Designing a minibinder against the molybdopterin synthase catalytic subunit

How can a small protein hold a surface that mixes aromatic rings, opposite charges and backbone groups needing hydrogen bonds? This site, on the molybdopterin synthase catalytic subunit from Pseudomonadota, presents all three.

Target sequence: MILVSPADFSVADQIAALRQRTAGDAGALVSFTGYVRDYAQGQGTQSLYLEHYPGMCENEILSICQEAAARWSVLDYTVVHRVGELPLSEQIVLVAVASAHRGEAFRACEYIIDALKTRAPFWKRETLSDGQKFWVQQRESDTEKTEQWRHGDKGESA

The starting binder, 72 residues long: GRSFYSKTSYVEKNGTVYKFKASNETGTVYIKHEGKPVKIKLSDISKLSEVIPEEVAEEFIKELEEFKKELQ

Structure prediction before any mutation:
């Protein structure tokens, strides 16, 4: 299940629904939740605005999840990603993966998170406590972490 | 080893914000502005002036060529 929406979501309800869809077959479920955190440069983060391209974003997320499911025999998955204005501490994203064994679930969940960060067309605009706004320019690179996991990242960032 | 590299950037021109996101995993660039969505290959970025204003395209191509050089 893939949902990109401004609406907030319940992690507990999403996990329960994924468990129900995989009942009897899933031996493991791994999940990740991302949050808006404070940017501590003395100005403070008030909110994060997440812009996406409807349709293209969902298609990219679907491609990522299908790749993970094919590679690690995933039983089912849930990706819920918010867009729009998110105040400090709000939930941004849930990635949850169900599989027969924990190894596949951990690897697939990490793959989906890493691929989301680099491939899905989201753009971030921060609003600081003084009202200033800027679009985040970021490069995400982790060659050293990839080598530690052979073909995966350790996922040091949330 | 596998590496996930991406770059995001933006430019504002005459009150319009143009944004891109590029990925080494897919070799693609997504560009967003108020017009229609743009998805183009990193190998085809020389064609950006056909779909966004030339001044914006020139700035994005410069950044994207640097991004391509950093990928290994």
């Amino acid at each position: 299940m893939i949902l990109v929406s401004p609406a907030d979501f319940s992690v507990a309800d999403q996990i329960a629904a994924l468990r129900q869809r995989t009942a009897g077959d899933a031996g493991a479920l791994v999940s990740f939740t991302g949050y808006v955190r404070d940017y501590a440069q003395g100005q403070g983060t008030q909110s994060l605005y997440l812009e996406h391209y409807p349709g293209m974003c969902e298609n990219e997320i679907l491609s990522i999840c299908q790749e993970a499911a094919a590679r690690w025999s995933v039983l089912d998955y849930t990706v819920v990603h918010r867009v729009g204005e998110l105040p400090l501490s709000e939930q941004i994203v849930l990635v949850a993966v169900a599989s027969a064994h924990r190894g596949e679930a951990f690897r697939a969940c990490e793959y989906i998170i890493d691929a989301l960060k680099t491939r899905a067309p989201f753009w971030k605009r921060e609003t600081l406590s003084d009202g200033q706004k800027f679009w985040v320019q970021q490069r995400e690179s982790d060659t050293e972490k990839t080598e530690q996991w052979r073909h995966g990242d350790k996922g040091e960032s949330a | 080893g596998r590496s996930f590299y991406s770059k995001t950037s933006y430019v504002e021109k005459n009150g319009t914000v143009y944004k891109f996101k590029a990925s080494n995993e897919t070799g693609t660039v997504y560009i967003k502005h108020e017009g229609k969505p743009v998805k183009i290959k990193l190998s085809d970025i020389s064609k950006l002036s056909e779909v966004i204003p030339e001044e914006v395209a020139e700035e994005f191509i410069k950044e994207l060529e640097e991004f391509k050089k950093e990928l290994q």

The structures here are computed, so every effect on binding is a prediction, not a measurement. Each step changes binder residues in the best design so far and is compared with that design.

1. Problem: Binder Val38, in the fourth strand, grazes target Tyr53. What does alanine do in its place? Solution: The change is predicted to strengthen binding and is kept. Ala38 still grazes Tyr53, while binder Tyr30 gains packing against target Glu60. A smaller side chain may let the sheet settle closer.

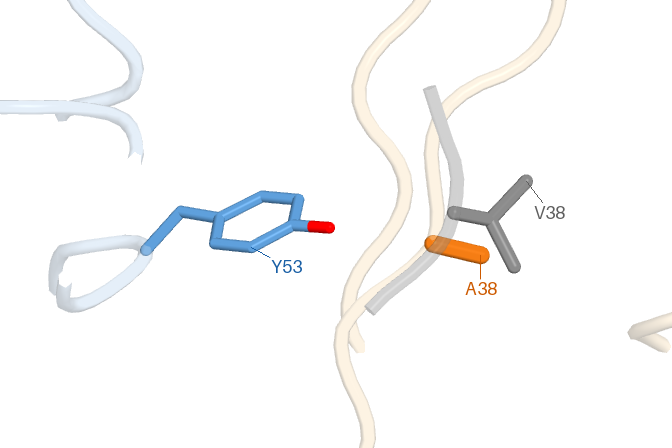
Alanine in place of Val38 near target Tyr53, with the old side chain gray, the new one orange and target residues blue. Each close-up shows one of several predicted models, with close polar atoms joined by dashes; some don't hold up in repeat predictions, and the text doesn't count them.

2. Problem: Neighboring Pro37 packs against target Tyr53. How does threonine compare? Solution: It is predicted to be advantageous and is carried forward. Thr37 keeps the packing, and binder Lys19 trades its salt bridge with target Glu51 for simple contact. Threonine may suit the strand better because it restores the backbone NH that proline lacks.

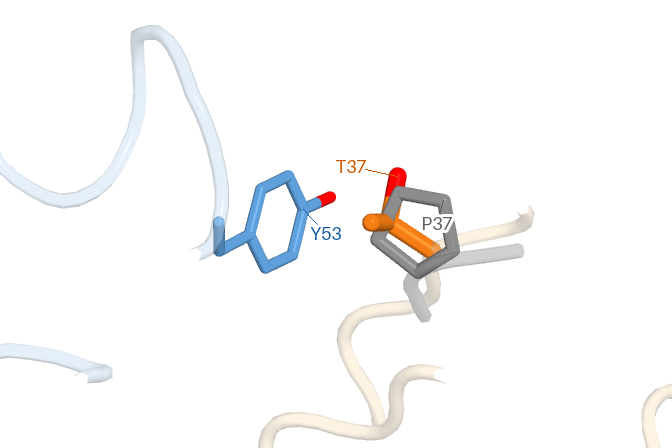
Threonine in place of Pro37, beside target Tyr53.

3. Problem: Loop residue Phe4 has no steady target contact at this stage. What follows from aspartate in its place? Solution: The change is predicted to be tolerated, without gain, and is not kept. Asp4 only brushes target Thr118 and Glu140, so neither side chain seems to contribute much here.

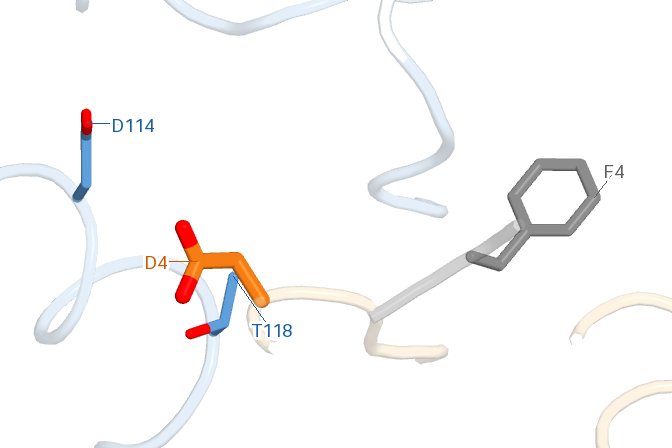
Aspartate in place of Phe4, overlaid near target Asp114 and Thr118.

4. Problem: Phenylalanine replaces Tyr10, aspartate Lys19, arginine Lys32 and glycine Ala38. Tyr10 lies against target Trp135 and Gln137, and Ala38 grazes Tyr53. Both lysines contact target Glu51 and Trp123; Lys19 also reaches Trp135, and Lys32 salt-bridges Glu51 and bonds to the His52 backbone. What happens? Solution: The set is predicted to be severely damaging, leaving no reliable binding arrangement. Asp19 might repel Glu51, but no change can be singled out.

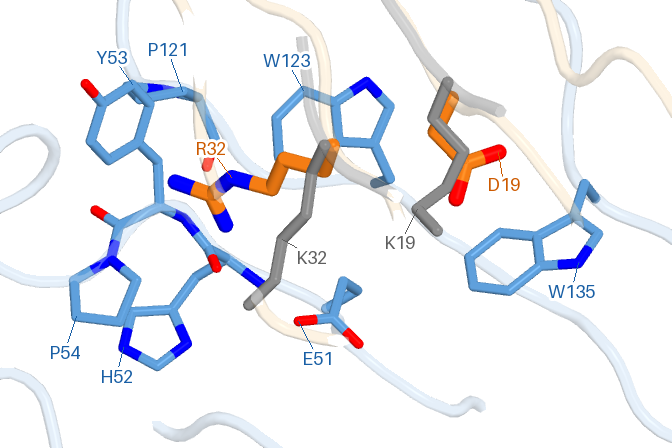
Arginine in place of Lys32 and aspartate in place of Lys19, overlaid near target Glu51, Trp123 and Trp135.

5. Problem: Tyr5, in the first strand, makes no lasting target contact. Does serine in its place matter? Solution: Predicted binding is about the same, and tyrosine stays. Ser5 merely skims target Thr118 and Glu140 through Asp142, suggesting that the ring is dispensable.

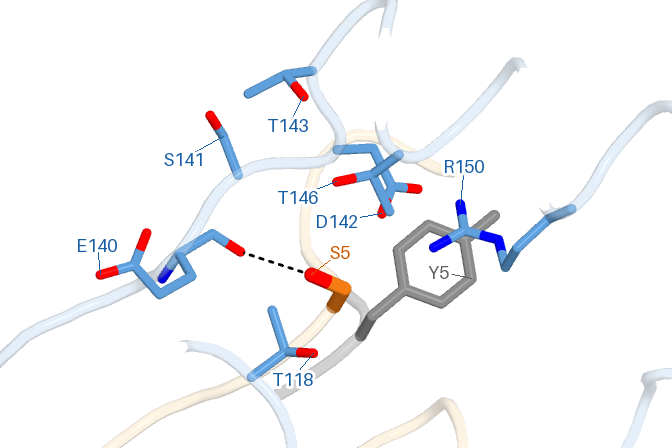
Serine in place of Tyr5, near target Thr118, Glu140, Ser141 and Asp142.

6. Problem: Loop residue Arg2 also lacks a steady partner on the target. What about lysine in its place? Solution: The swap is predicted to be neutral and is dropped. Lys2 preserves the charge and likewise finds no partner.

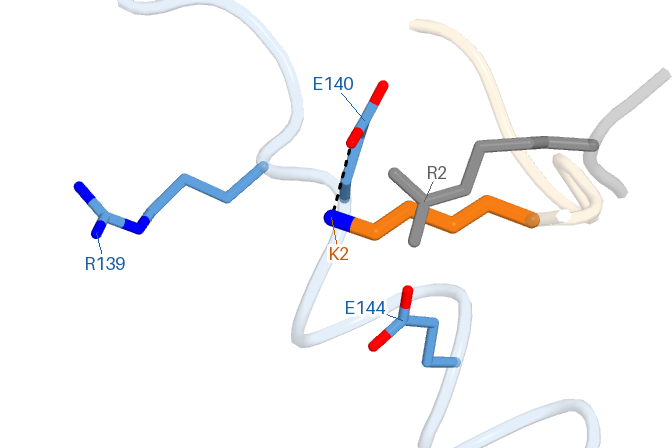
Lysine in place of Arg2, with target Arg139, Glu140 and Glu144.

7. Problem: How does glutamine fare in place of the unengaged Tyr5? Solution: It is predicted to be tolerated, but is not adopted. Gln5 lightly touches target Thr118 and Arg139 through Ser141, and its amide forms no steady hydrogen bond with them.

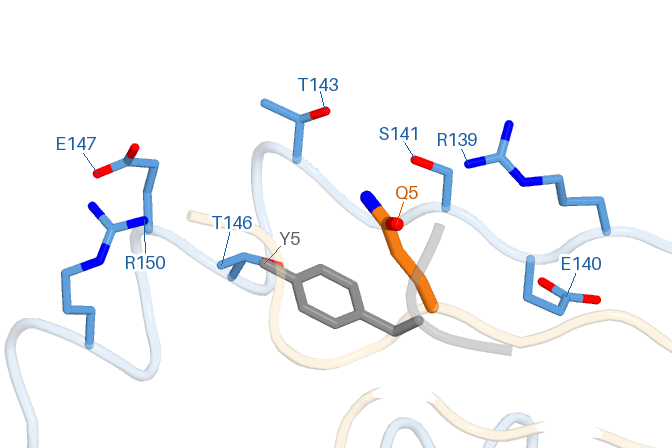
Glutamine in place of Tyr5, near target Arg139, Glu140 and Ser141.

8. Problem: Aspartate replaces Phe4, alanine Glu25, valine Ile45 and isoleucine Leu64. Only Glu25, in a loop against target Arg119, has a steady contact; the last two sit in helices. What is the combined effect? Solution: The set is predicted to strengthen binding, and all four changes are kept. Asp4 pairs its backbone with target Asp142 despite their like charges, and Ala25 still meets Arg119. Binder Ser23 bonds to the target's Thr118 backbone and binder Phe67 packs against target Arg139, while the Ser9 bond to target Gln137 and Tyr30's packing on target Glu60 disappear. Longer backbone pairing may help, but Asp4 alone was neutral, so the credit stays with the group.

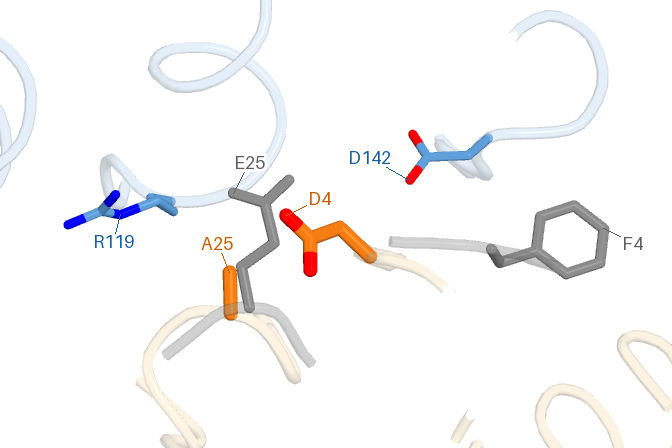
Aspartate in place of Phe4 and alanine in place of Glu25, overlaid near target Asp142 and Arg119.

9. Problem: Tyrosine replaces the unengaged Arg2, glutamate Lys21, arginine Lys39 and glutamate Phe67. Lys21 bonds to the backbone of target Lys117 and Ala120 and lies against Ala120 and Trp123; Lys39 contacts target Met56, and Phe67 target Arg139. What results? Solution: Predicted binding weakens sharply, with no trustworthy complex. Glutamate cannot donate lysine's hydrogen bonds to backbone carbonyls, a plausible cause that this step does not isolate.

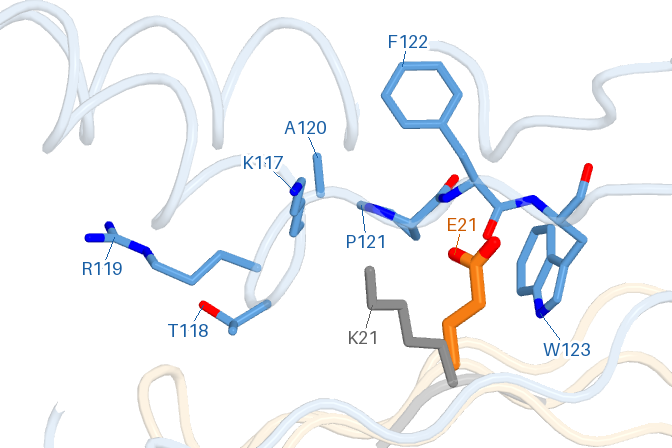
Glutamate in place of Lys21, overlaid near target Lys117, Ala120 and Trp123.

10. Problem: Tyr5 now grazes target Glu140 and Ser141. What does tryptophan do in its place? Solution: Predicted binding is essentially unchanged, so tyrosine remains. Trp5 packs against Ser141, binder Lys21 shifts its packing from target Ala120 to Pro121, and binder Tyr30 regains contact with target Glu60. Position 5 appears indifferent to size.

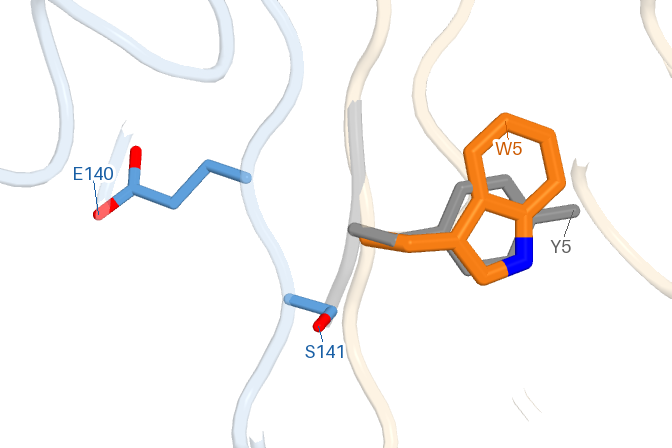
Tryptophan in place of Tyr5, overlaid near target Glu140 and Ser141.

11. Problem: Valine replaces Ser3, histidine Thr8, valine Tyr30 and phenylalanine Ile31. Thr8 contacts target Trp123 and bonds to the backbone of Val136 and Gln138. Tyr30 lies against target Tyr53, Met56, Pro121 and Trp123 and bonds to Glu60. Ser3 grazes target Asp142, and Ile31 grazes Tyr53 and Trp123. How does this set fare? Solution: It is predicted to be highly damaging, and no dependable arrangement emerges. Altering two well-connected residues, Thr8 and Tyr30, may be responsible.

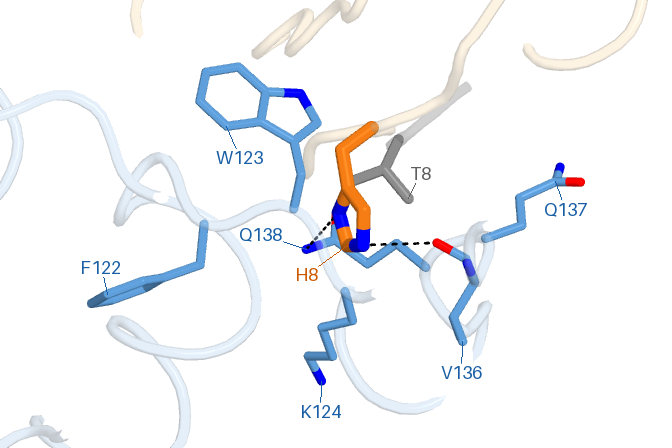
Histidine in place of Thr8, near target Trp123, Val136 and Gln138.

12. Problem: Thr8 sits in the first strand, against target Trp123 and bonded to the Val136 and Gln138 backbone. What if the only change is phenylalanine in its place? Solution: Binding is predicted to weaken greatly. Phe8 packs against Trp123 and Gln138, but the hydrogen bonds vanish, as does binder Ser6's backbone pairing with target Glu140. A bulky ring without a hydroxyl probably pries the paired strands apart.

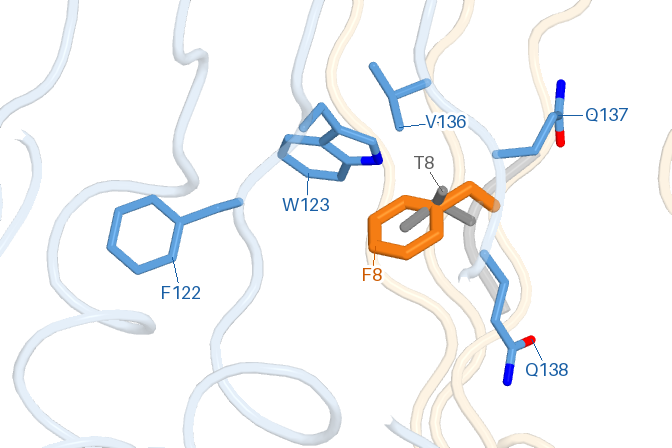
Phenylalanine in place of Thr8, near target Trp123, Val136 and Gln138.

13. Problem: Methionine replaces Asp4, glutamine Ser6, isoleucine Phe20 and tyrosine Ile31. The first three make backbone bonds to target Asp142, Glu140 and Trp123, respectively; Ser6 also contacts Thr118, and Ile31 grazes Tyr53 and Trp123. What follows? Solution: A large loss of binding is predicted, and the binder shifts. Ile20 retains its bond, but Met4 only brushes target Gln138, Gln6 moves to target Arg119, and binder Thr8 loses its pairing with Gln138. New contacts, including a salt bridge from binder Lys19 to target Glu51, apparently cannot offset the broken strand pairing.

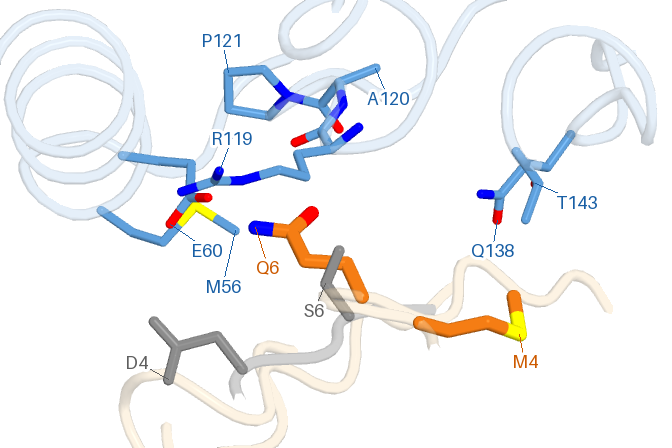
Glutamine in place of Ser6 and methionine in place of Asp4, overlaid near target Arg119 and Gln138.

14. Problem: Ala25 rests against target Arg119. How does lysine do in its place? Solution: The change is predicted to weaken binding. Lys25 brings a positive charge close to Arg119, and binder Thr8 loses contacts with target Trp123, Val136 and Gln138. Repulsion likely disturbs the fit beyond the loop.

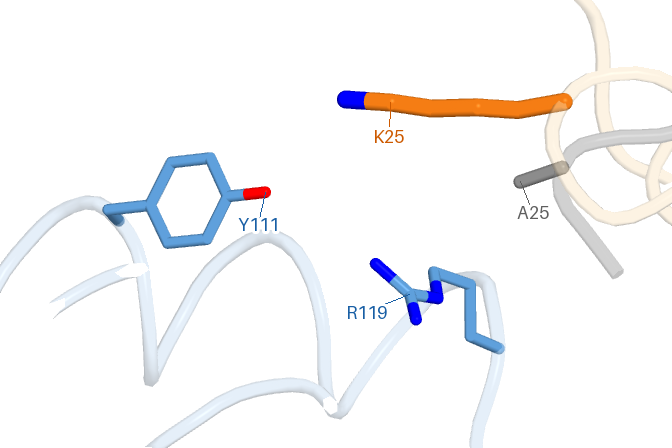
Lysine in place of Ala25, with target Tyr111 and Arg119.

15. Problem: Glutamate replaces Lys21, tyrosine Ser23, isoleucine Thr26 and lysine Leu71. Lys21 and Ser23 bond to the target backbone at Lys117, Ala120 and Thr118; Thr26 contacts target Arg119, and Leu71 grazes Ser141. What is the effect? Solution: These changes are predicted to be very damaging, yielding no credible complex. As in step 9, suspicion falls on Glu21, though the bulk of Tyr23 could also contribute.

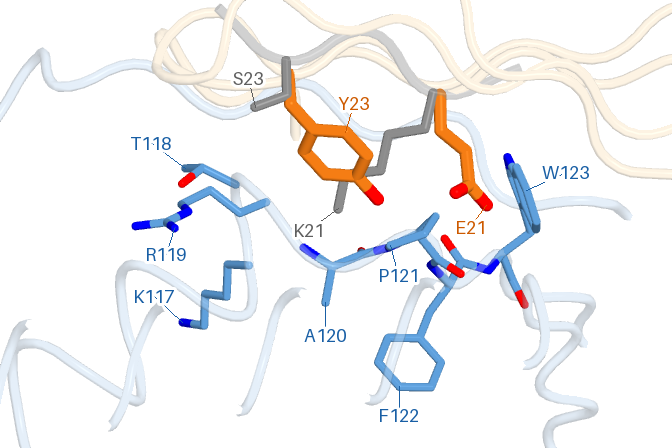
Glutamate in place of Lys21 and tyrosine in place of Ser23, overlaid near target Lys117 through Trp123.

16. Problem: Tyr10 lies against target Trp123, Trp135, Val136 and Gln137 and bonds to the Val136 backbone. What does phenylalanine do in its place? Solution: It is predicted to be tolerated, though it is not kept. Phe10 preserves the packing without the hydrogen bond, so the hydroxyl seems expendable.

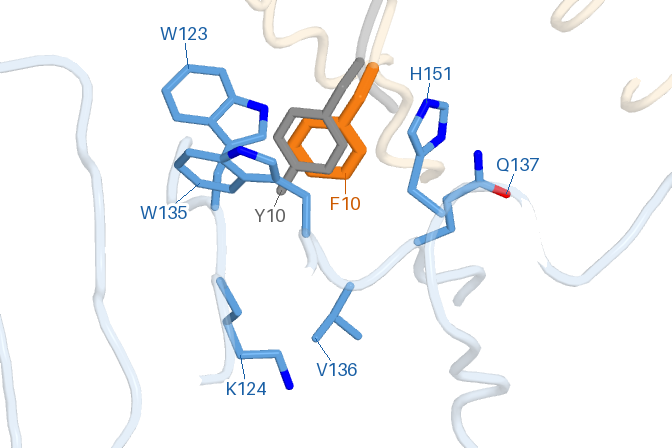
Phenylalanine in place of Tyr10, near target Trp123, Trp135, Val136 and Gln137.

17. Problem: Lys19, in the second strand, contacts target Glu51, Trp123 and Trp135. How does leucine compare? Solution: Predicted binding holds level, and lysine stays. Leu19 touches the same residues, although binder Thr8 loses some hydrogen bonding and Tyr10 loses contact with target Trp123. Lysine's hydrocarbon stem probably matters more here than its charge.

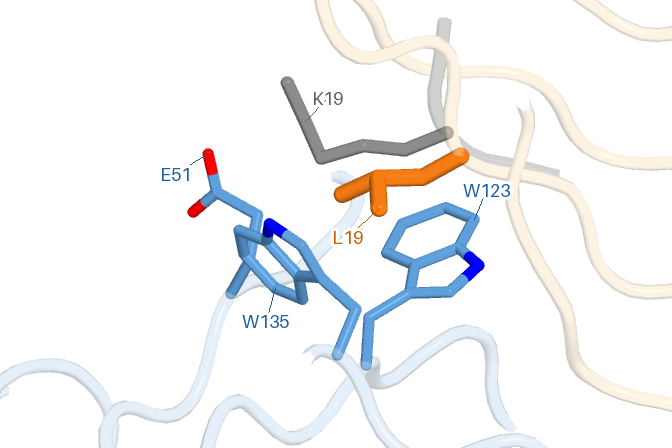
Leucine in place of Lys19, beside target Glu51, Trp123 and Trp135.

18. Problem: Tyrosine replaces Lys19, isoleucine Ala25, phenylalanine Tyr30 and glutamate Phe67. Lys19 meets target Glu51 and both tryptophans, Ala25 meets Arg119, Tyr30 bonds to Glu60 beside Met56, and Phe67 rests on Arg139. What happens? Solution: Binding is predicted to weaken markedly, with the binder displaced. Tyr19, Ile25 and Phe30 keep their packing, but the Glu60 bond is gone and Glu67 finds no partner. Binder Ser6 and Thr8 lose their backbone pairing with target Glu140 and Gln138, which may explain the decline without identifying the responsible change.

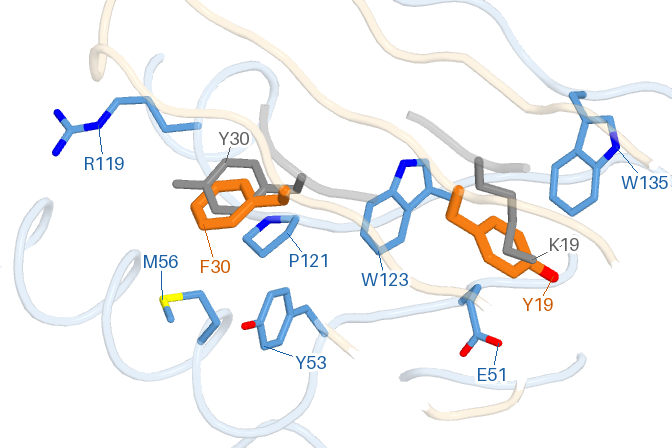
Phenylalanine in place of Tyr30 and tyrosine in place of Lys19, near target Glu51, Met56, Trp123 and Trp135.

The best design overall comes from step 8 and combines Asp4, Ala25, Thr37, Ala38, Val45 and Ile64. It is predicted to bind far better than the start, with a confidently modeled interface.

Final sequence: GRSDYSKTSYVEKNGTVYKFKASNATGTVYIKHEGKTAKIKLSDVSKLSEVIPEEVAEEFIKEIEEFKKELQ

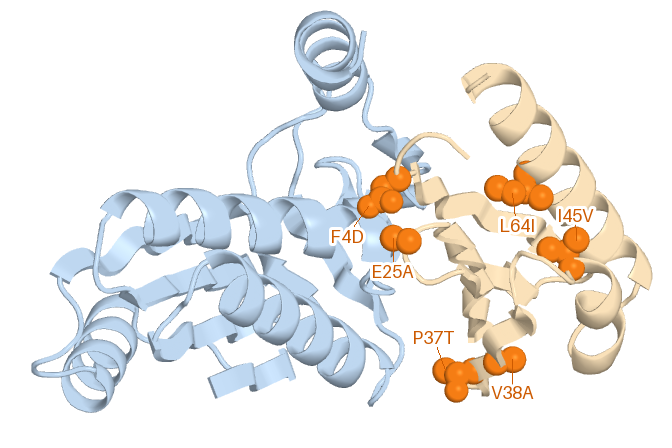
The final complex, with the target pale blue, the binder pale orange and side chains that differ from the start as orange spheres.

The predictions favor a binder strand whose positions 4, 6 and 8 pair with the backbone of target Asp142, Glu140 and Gln138, with small, hydroxyl-bearing threonine at 8. Around target Trp123 and Trp135, they favor an aromatic ring at binder position 10 and a hydrocarbon stretch, lysine or leucine, at 19. Near target Tyr53, threonine at 37 and alanine at 38 are preferred, while positions 2 and 5 accept the alternatives tried.

Binder Lys21 and Ser23 bond to the target backbone, Tyr30 covers target Met56 and Pro121, Lys32 pairs with target Glu51, and Phe67 and Glu70 meet target Arg139. These look worth preserving, although none was changed alone. The predictions argue against a bulky ring at 8, a positive charge at 25 beside target Arg119 and, less certainly, acidic residues at 19, 21 or 67.